# A minibinder against a fungal cupin domain

The only tryptophan in this site sits on a strand, accompanied by phenylalanines, a tyrosine and a histidine, with loops rich in proline and serine around them. The target is a cupin type-2 domain-containing protein from Dikarya, possibly just one domain of it. The binder has 73 residues, with three helices and a short C-terminal tail.

Target sequence: MSTFLPPPRVVITGHKTDGTSVFTADKTSKPFKPLGQTGTSFNSIHSSPSFPVSNTTPIRDLSTTLPKCPQNGVLFYTTDFAPYSSAPMHRTTTVDYTVILSGEVVVQLDGGMEKVLKAGECIVQRGTNHVWENRTGEWCRAVFVMVASKEIELADGTMLVETQSNGTN

Starting binder: EEESEEEEEEENEEIVDEMAEKLKKILKAQGMKVDEKKLEKAKEKTAKDLMKNPGMTLDFIKEYLFYYMFLIS

Computed backbone of the complex, before any changes:
């Protein structure tokens, strides 16, 4: 059976009051496992609620948080996609810079086209409707930097909006 | 046939309700608070997906519920 991936080591830098550059953290991330021990897990590493990013604001502990990008900011996290895992088709209003670190994962777009991404391969996801699907019996780790983006407006004025829970729209 | 379609929809809703209860137990064990309003919307969307793809596994249903509730607002 598949072997769990070790949690990433996270090193953080900062400054003393006199401006000297220092290391302020060196720790093993704590995986957040909202789907149980055998399900997909997340390691949210750092986030900023706005730009420009502050390098002096105290860093919030993200160890029990879900990977949601702030509306005007950035989120840096990893996902360990469980073997044979999937998610529903969705769009976020972000640009996502993603590198596959281990294993492989399928990205499927709403036009029916898909690509397999393997360790070392990158994707720049520009606010597209997509599914991440691990079709293998091995764990896949990907790193994500999600950056809040402008909404996409089509020539006819249609806005491609972030996917929402449907009720009455 | 309309009766057959309504019967299948009810069965799918029951499956989704069962998986939602299981997911709630997992989430509470992880210290997460479950927003019942978001859960009901997630159940509705997941049931629609199950109608479109009746081959969804129970694990997929659980993942879809989680995703709709927490990662799609």
């Amino acid at each position: 059976m598949s072997t769990f991936l070790p949690p990433p080591r996270v090193v953080i830098t900062g400054h003393k009051t006199d401006g000297t550059s220092v290391f302020t953290a060196d720790k093993t991330s704590k995986p957040f496992k909202p789907l149980g021990q055998t399900g997909t897990s997340f390691n949210s590493i750092h986030s900023s609620p706005s730009f420009p990013v502050s390098n002096t604001t105290p860093i919030r502990d993200l160890s029990t948080t879900l990977p949601k990008c702030p509306q005007n900011g950035v989120l840096f996290y990893t996902t360990d996609f469980a073997p044979y895992s999937s998610a529903p088709m969705h769009r976020t209003t972000t640009v996502d810079y993603t590198v596959i670190l281990s294993g492989e994962v399928v990205v499927q777009l709403d036009g029916g086209m898909e690509k397999v991404l393997k360790a070392g391969e990158c994707i720049v996801q520009r606010g597209t409707n997509h599914v991440w699907e691990n079709r293998t019996g091995e764990w896949c780790r990907a790193v994500f930097v999600m950056v809040a983006s402008k909404e996409i407006e089509l020539a006819d004025g249609t806005m491609l909006v972030e996917t929402q829970s449907n009720g009455t729209n | 046939e309309e009766e057959s379609e309504e019967e299948e929809e009810e069965e799918n809703e029951e499956i989704v309700d069962e998986m939602a209860e299981k997911l709630k137990k997992i989430l509470k064990a992880q210290g997460m608070k479950v927003d019942e309003k978001k859960l009901e919307k997630a159940k509705e969307k997941t049931a629609k997906d199950l109608m479109k793809n009746p081959g969804m596994t129970l694990d997929f249903i659980k993942e879809y519920l989680f995703y709709y509730m927490f990662l799609i607002s």

All structures and binding outcomes here come from computation, and none is a measurement. Each round applies replacements to the working design, the best so far, and is judged against it.

## Helix 3 and the loops it meets

Round 1 combines K45G and D49P in helix 2, E63K in helix 3 and L71Y in the tail. The predicted binding call is a large loss. Beforehand, binder Lys45 and Glu63 hydrogen-bond to the backbone of target Gln164 and Ser86, respectively, and binder Leu71 rests on target Pro67. The variant cannot be placed reliably. Glycine and proline may destabilize helix 2, but the charge reversal could also matter.

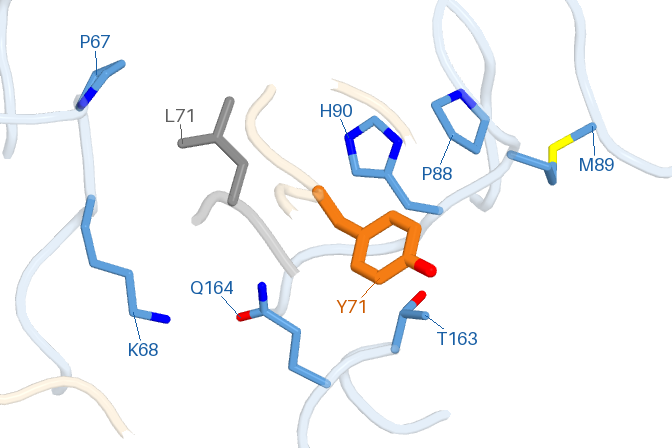
L71Y near target Pro67 and His90, with the old side chain gray, the new one orange and target residues blue. Throughout, dashed lines are the polar contacts of just the one model drawn; the text goes by what most predictions agree on, which may be fewer bonds.

Round 2 tries Y67L in helix 3. Its predicted consequence is weakened binding. The binder's tyrosine lies against target Ala87 and Pro88, while the leucine variant has no dependable pose. A flat ring probably covers this patch better than a shorter, branched side chain.

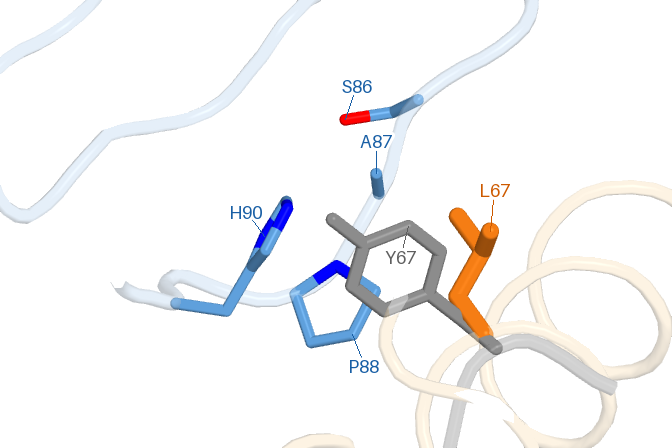
Y67L beside target Ala87 and Pro88.

Round 3 tests E63I in helix 3. With it, the binder's hold is expected to loosen. Binder Glu63 touches target Leu35 and Ser85 and hydrogen-bonds to the Ser86 backbone. Isoleucine cannot make that side-chain bond, and its pose is unresolved, suggesting that the position needs a hydrogen-bond acceptor.

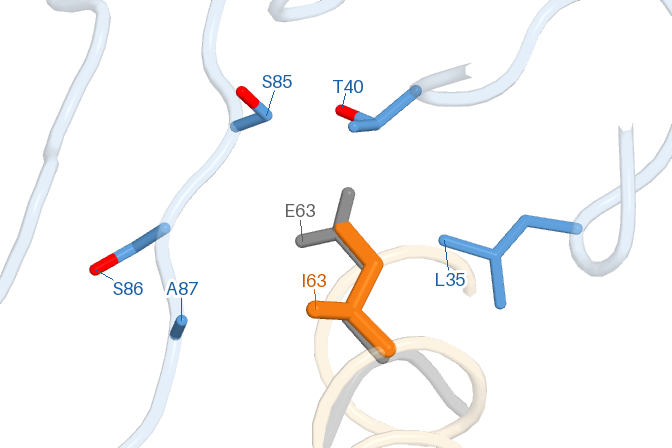
E63I among target Leu35, Thr40, Ser85 and Ser86.

Round 4 brings M32F in the loop after helix 1, along with D49L, Y67S and S73H. The modelled complex shows impaired binding. Binder Met32 originally meets target Phe32 and Leu66, while binder Ser73 only grazes the target. No trustworthy pose emerges. Losing the ring at binder position 67 again is a plausible cause, though not an isolated one.

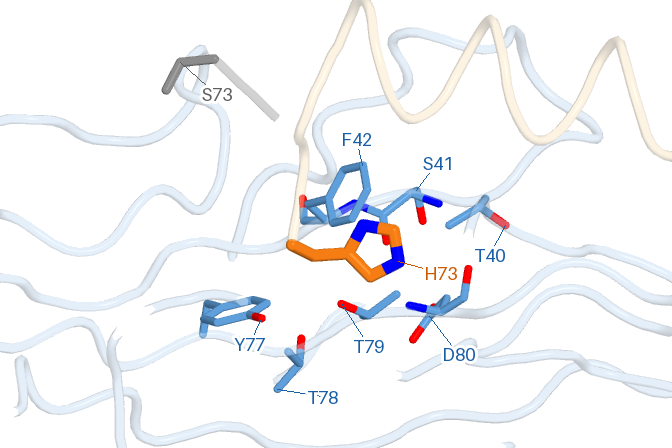
S73H, overlaid on the earlier pose, near target Phe42, Tyr77 and Thr79.

Round 5 makes F60L in helix 3. Predicted binding after this replacement is improved. The binder's phenylalanine touches target Ser85 and Ser86; leucine keeps only Ser86, but binder Glu63 gains a hydrogen bond to target Thr40. The smaller side chain may let the helix settle better against this polar loop. F60L enters the working design.

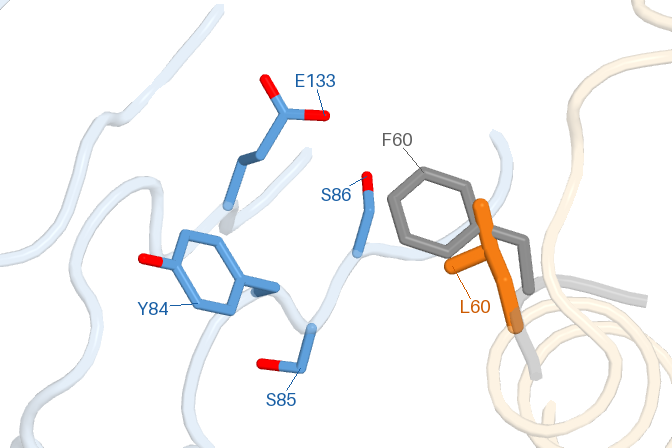
F60L beside target Ser85 and Ser86.

Round 6 pairs L23F in helix 1 with Y68P in helix 3. The computed call is a large loss. Binder Leu23 only brushes target Pro34 and Leu35, whereas binder Tyr68 lies on target Pro88. The new arrangement is undetermined. Proline removes an aromatic ring and probably distorts the helix, although crowding by the new phenylalanine is also possible.

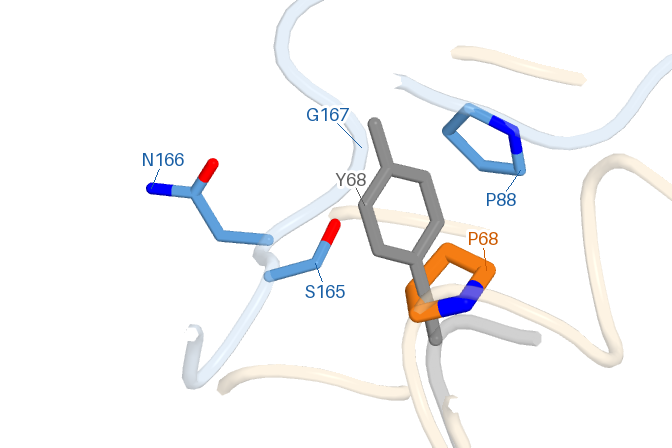
Y68P near target Pro88.

## Helix 1 and the C-terminal tail

Round 7 introduces L27I and Q30H in helix 1, with F70L and S73K in the tail. The predicted consequence is roughly preserved binding. As the pose shifts, binder residue 27 leaves target Pro34, while His30 retains the glutamine's bond to the target Lys33 backbone. Binder residue 70 moves from target Leu66 to Pro67, and Lys73 reaches target Glu162. Gains and losses appear to cancel, and the working design stands.

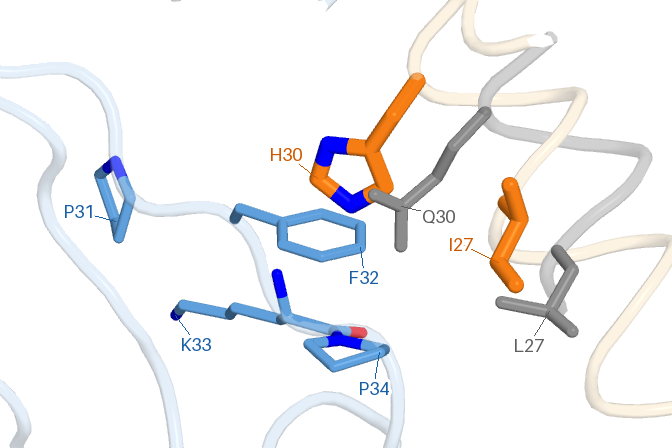
Q30H and L27I beside target Phe32, Lys33 and Pro34.

Round 8 combines Y64F in helix 3 with L71P in the tail. With both present, the hold is predicted to tighten greatly. Binder Phe64 keeps the tyrosine's contacts with target Ala87 and Pro88 and adds Ser86. Binder residue 71 leaves target Pro67 for Thr163, Gln164 and Ser165. In the shifted pose, binder Ile72 reaches target Phe42 and binder Lys38 bonds to target Ser165, though some earlier hydrogen bonds disappear. Proline may stiffen the tail in a useful shape, but neither replacement is tested alone. Both are carried forward.

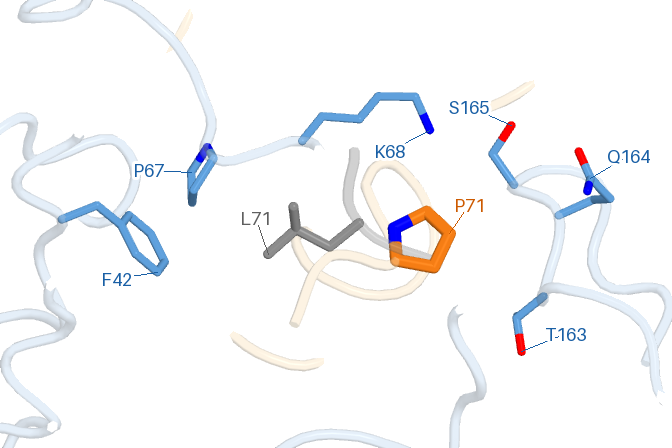
L71P near target Pro67, Thr163, Gln164 and Ser165.

Round 9 makes E13K in helix 1, plus M32V, Y67F and S73N. The modelled complex shows improved binding. Binder Ser73 already hydrogen-bonds to target Tyr77 and, through its backbone, to His90, His130 and Trp132. Asparagine keeps these bonds, adds one to target Thr79 and packs against Phe42. Binder Phe67, lacking the hydroxyl, exchanges target Pro88 for Phe42. Binder Val32 gives up target Leu66, and Lys13 makes no lasting contact. A closer fit around target Phe42 may explain the gain, and all four join the working design.

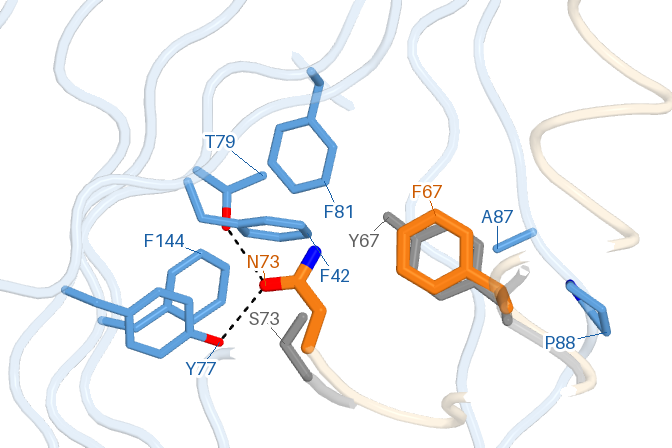
S73N and Y67F near target Phe42, Tyr77, Thr79 and Ala87.

Round 10 tries I26N in helix 1, F64Y and M69L in helix 3, and N73H. Computed binding afterwards is reduced. Binder residue 26 trades packing on target Pro34, Leu35 and Gly36 for bonds to the Lys33 and Pro34 backbone. Binder His73 touches more aromatic residues but loses the bond to target Thr79, while positions 64 and 69 keep their contacts. Either the lost nonpolar cover or the lost bond could contribute.

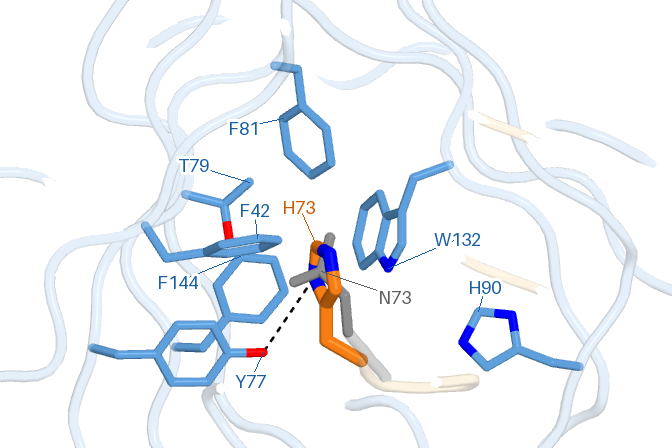
N73H among target Phe42, Tyr77, Thr79, Phe81 and Phe144.

## The tail, its approach and helix 2

Round 11 applies V32M, F66M, F67V and I72D. The predicted call is a large loss. In the working design, binder Phe66 in helix 3 spans target Pro34, Leu35, Phe42 and Leu66, and binder Phe67 and Ile72 also meet Phe42. The variant finds no reliable placement. Removing two rings while adding a charge probably undermines this hydrophobic cluster.

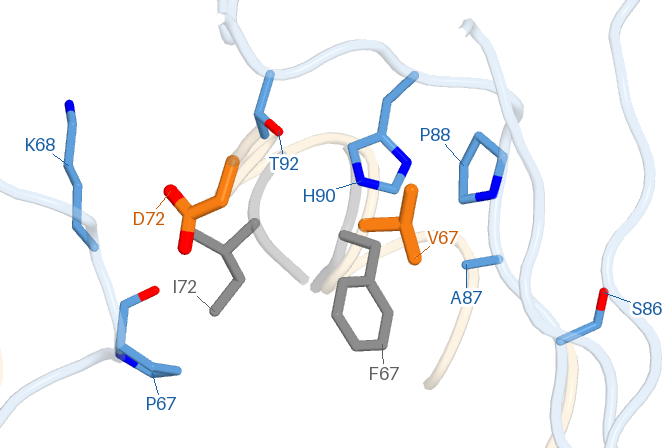
F67V and I72D, overlaid on the earlier pose, near target Pro67, Ala87 and His90.

Round 12 tests I72V in the tail. Its computed consequence is essentially preserved binding. The shorter binder side chain loses target Phe42 and Leu66 but keeps Pro67, and its backbone still bonds to target His90. The isoleucine's extra reach therefore seems dispensable. The working design keeps Ile72.

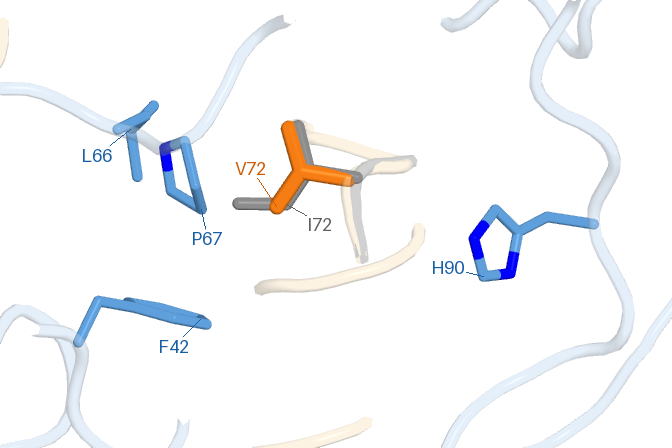
I72V among target Phe42, Leu66, Pro67 and His90.

Round 13 makes K38E in helix 2. With this replacement, the binder's grip is expected to stay about the same. Binder Glu38, like the lysine, touches and hydrogen-bonds to target Ser165, and it adds a bond to the Asn166 backbone. A serine hydroxyl can donate or accept a hydrogen bond, which may explain why either charge serves. Lys38 remains.

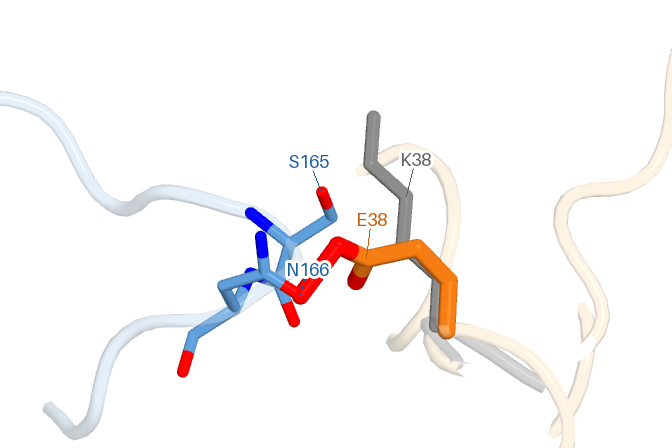
K38E beside target Ser165 and Asn166.

## The aromatic face and its flanks

Round 14 pairs F64L with F66K, both in helix 3. The modelled complex shows greatly impaired binding. Binder Phe64 normally covers target Ser86 through Pro88, and binder Phe66 sits among nonpolar target side chains, including Leu35 and Phe42. The variant's pose is too uncertain to interpret. Burying lysine there is likely costly, though the leucine may share responsibility.

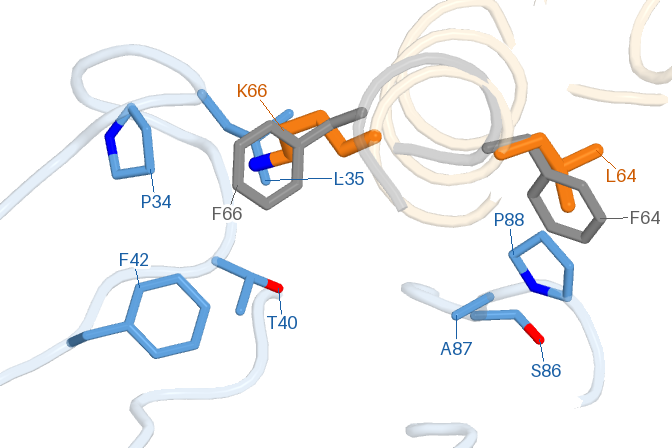
F66K and F64L, overlaid on the earlier pose, near target Leu35, Phe42 and Pro88.

Round 15 combines F64R with N73S. Predicted binding after the pair is reduced. Binder Arg64 hydrogen-bonds to target Ser86 and still touches Pro88, but loses the ring's contact with Ala87. Binder Ser73 keeps the backbone bonds while giving up the asparagine's contacts with target Phe42, Tyr77 and Thr79. The arginine's new bonds apparently fail to repay these losses.

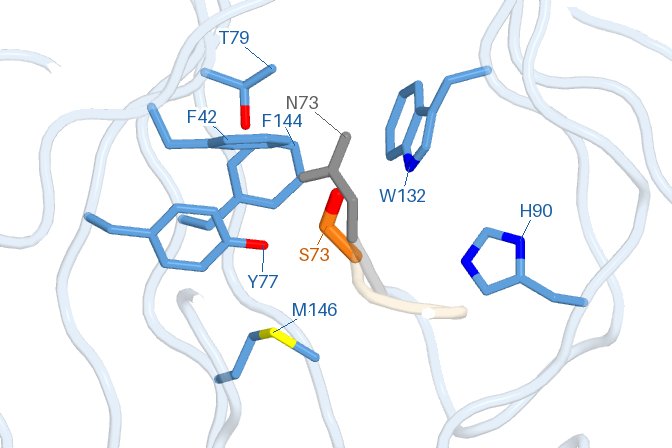
N73S near target Phe42, Tyr77, Thr79 and Trp132.

Round 16 tries I26W with I72N. The computed call is a loss. Binder Trp26 bonds to the backbone of target Lys33 and Pro34 but no longer covers Leu35, and nearby binder Gln30 loses its packing. Binder Asn72 keeps target Phe42 and the His90 bond while leaving Leu66 and Pro67. Both positions may prefer compact, nonpolar side chains, though their effects are not separated.

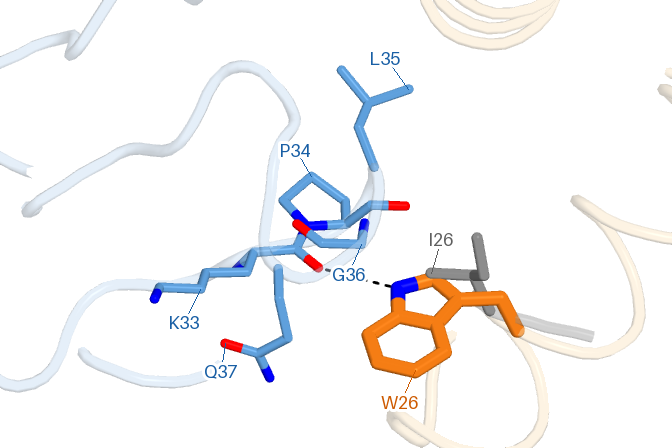
I26W beside target Lys33, Pro34, Leu35 and Gly36.

Round 17 brings together L27G, K45P, F64L and F67Q. The predicted consequence is greatly weakened binding. Binder residue 27 loses target Pro34, residue 64 loses target Pro88, and residue 67 trades target Phe42 for Pro88. Binder Pro45 loses the lysine's already faint contact. The pose shifts, taking binder Ile26 off target Leu35 and Gly36. Lost hydrophobic packing and destabilized helices probably both contribute.

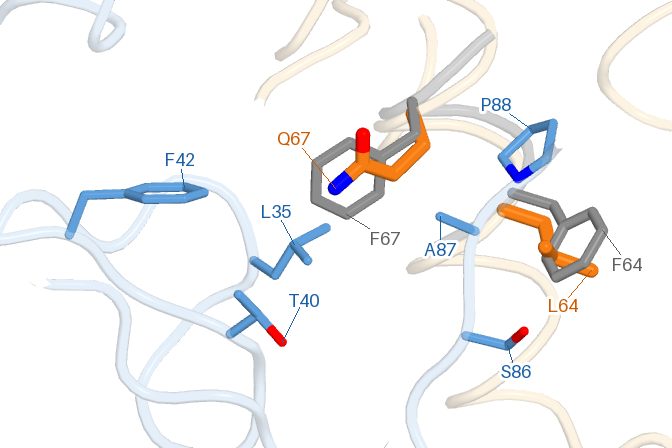
F67Q and F64L near target Phe42, Ser86, Ala87 and Pro88.

## What the target wants

The best design overall comes from round 9 and carries E13K, M32V, F60L, Y64F, Y67F, L71P and S73N. It is predicted to bind far better than the start, with a confidently modelled interface.

Final binder: EEESEEEEEEENKEIVDEMAEKLKKILKAQGVKVDEKKLEKAKEKTAKDLMKNPGMTLDLIKEFLFFYMFPIN

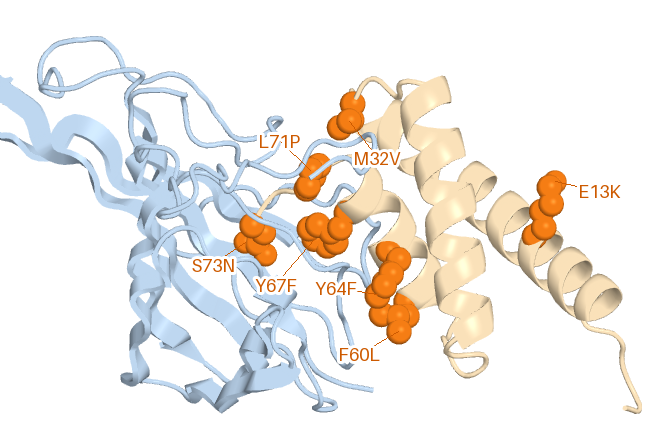
The whole final complex, with the target pale blue, the binder pale orange and side chains that differ from the start as orange spheres.

The predictions favor an aromatic face on binder helix 3, with Phe66 and Phe67 against target Phe42 and Phe64 and Tyr68 over target Pro88. Among these, only the preference for a ring at 67 has support from a single replacement. The same helix does better with leucine than phenylalanine at 60, and with glutamate than isoleucine at 63, where it bonds to target Thr40. In helix 1, binder Ile26 and Leu27 supply nonpolar cover around target Pro34.

In the tail, the favored pattern is Pro71, isoleucine or valine at 72, and Asn73. The asparagine's side chain bonds to target Tyr77 and Thr79, and its backbone to His90, His130 and Trp132. Binder position 38 accepts either lysine or glutamate.

The predictions argue against proline or glycine replacements within the helices, charges in the hydrophobic cluster, and trading nonpolar packing for extra hydrogen bonds, although these warnings rest on combined replacements.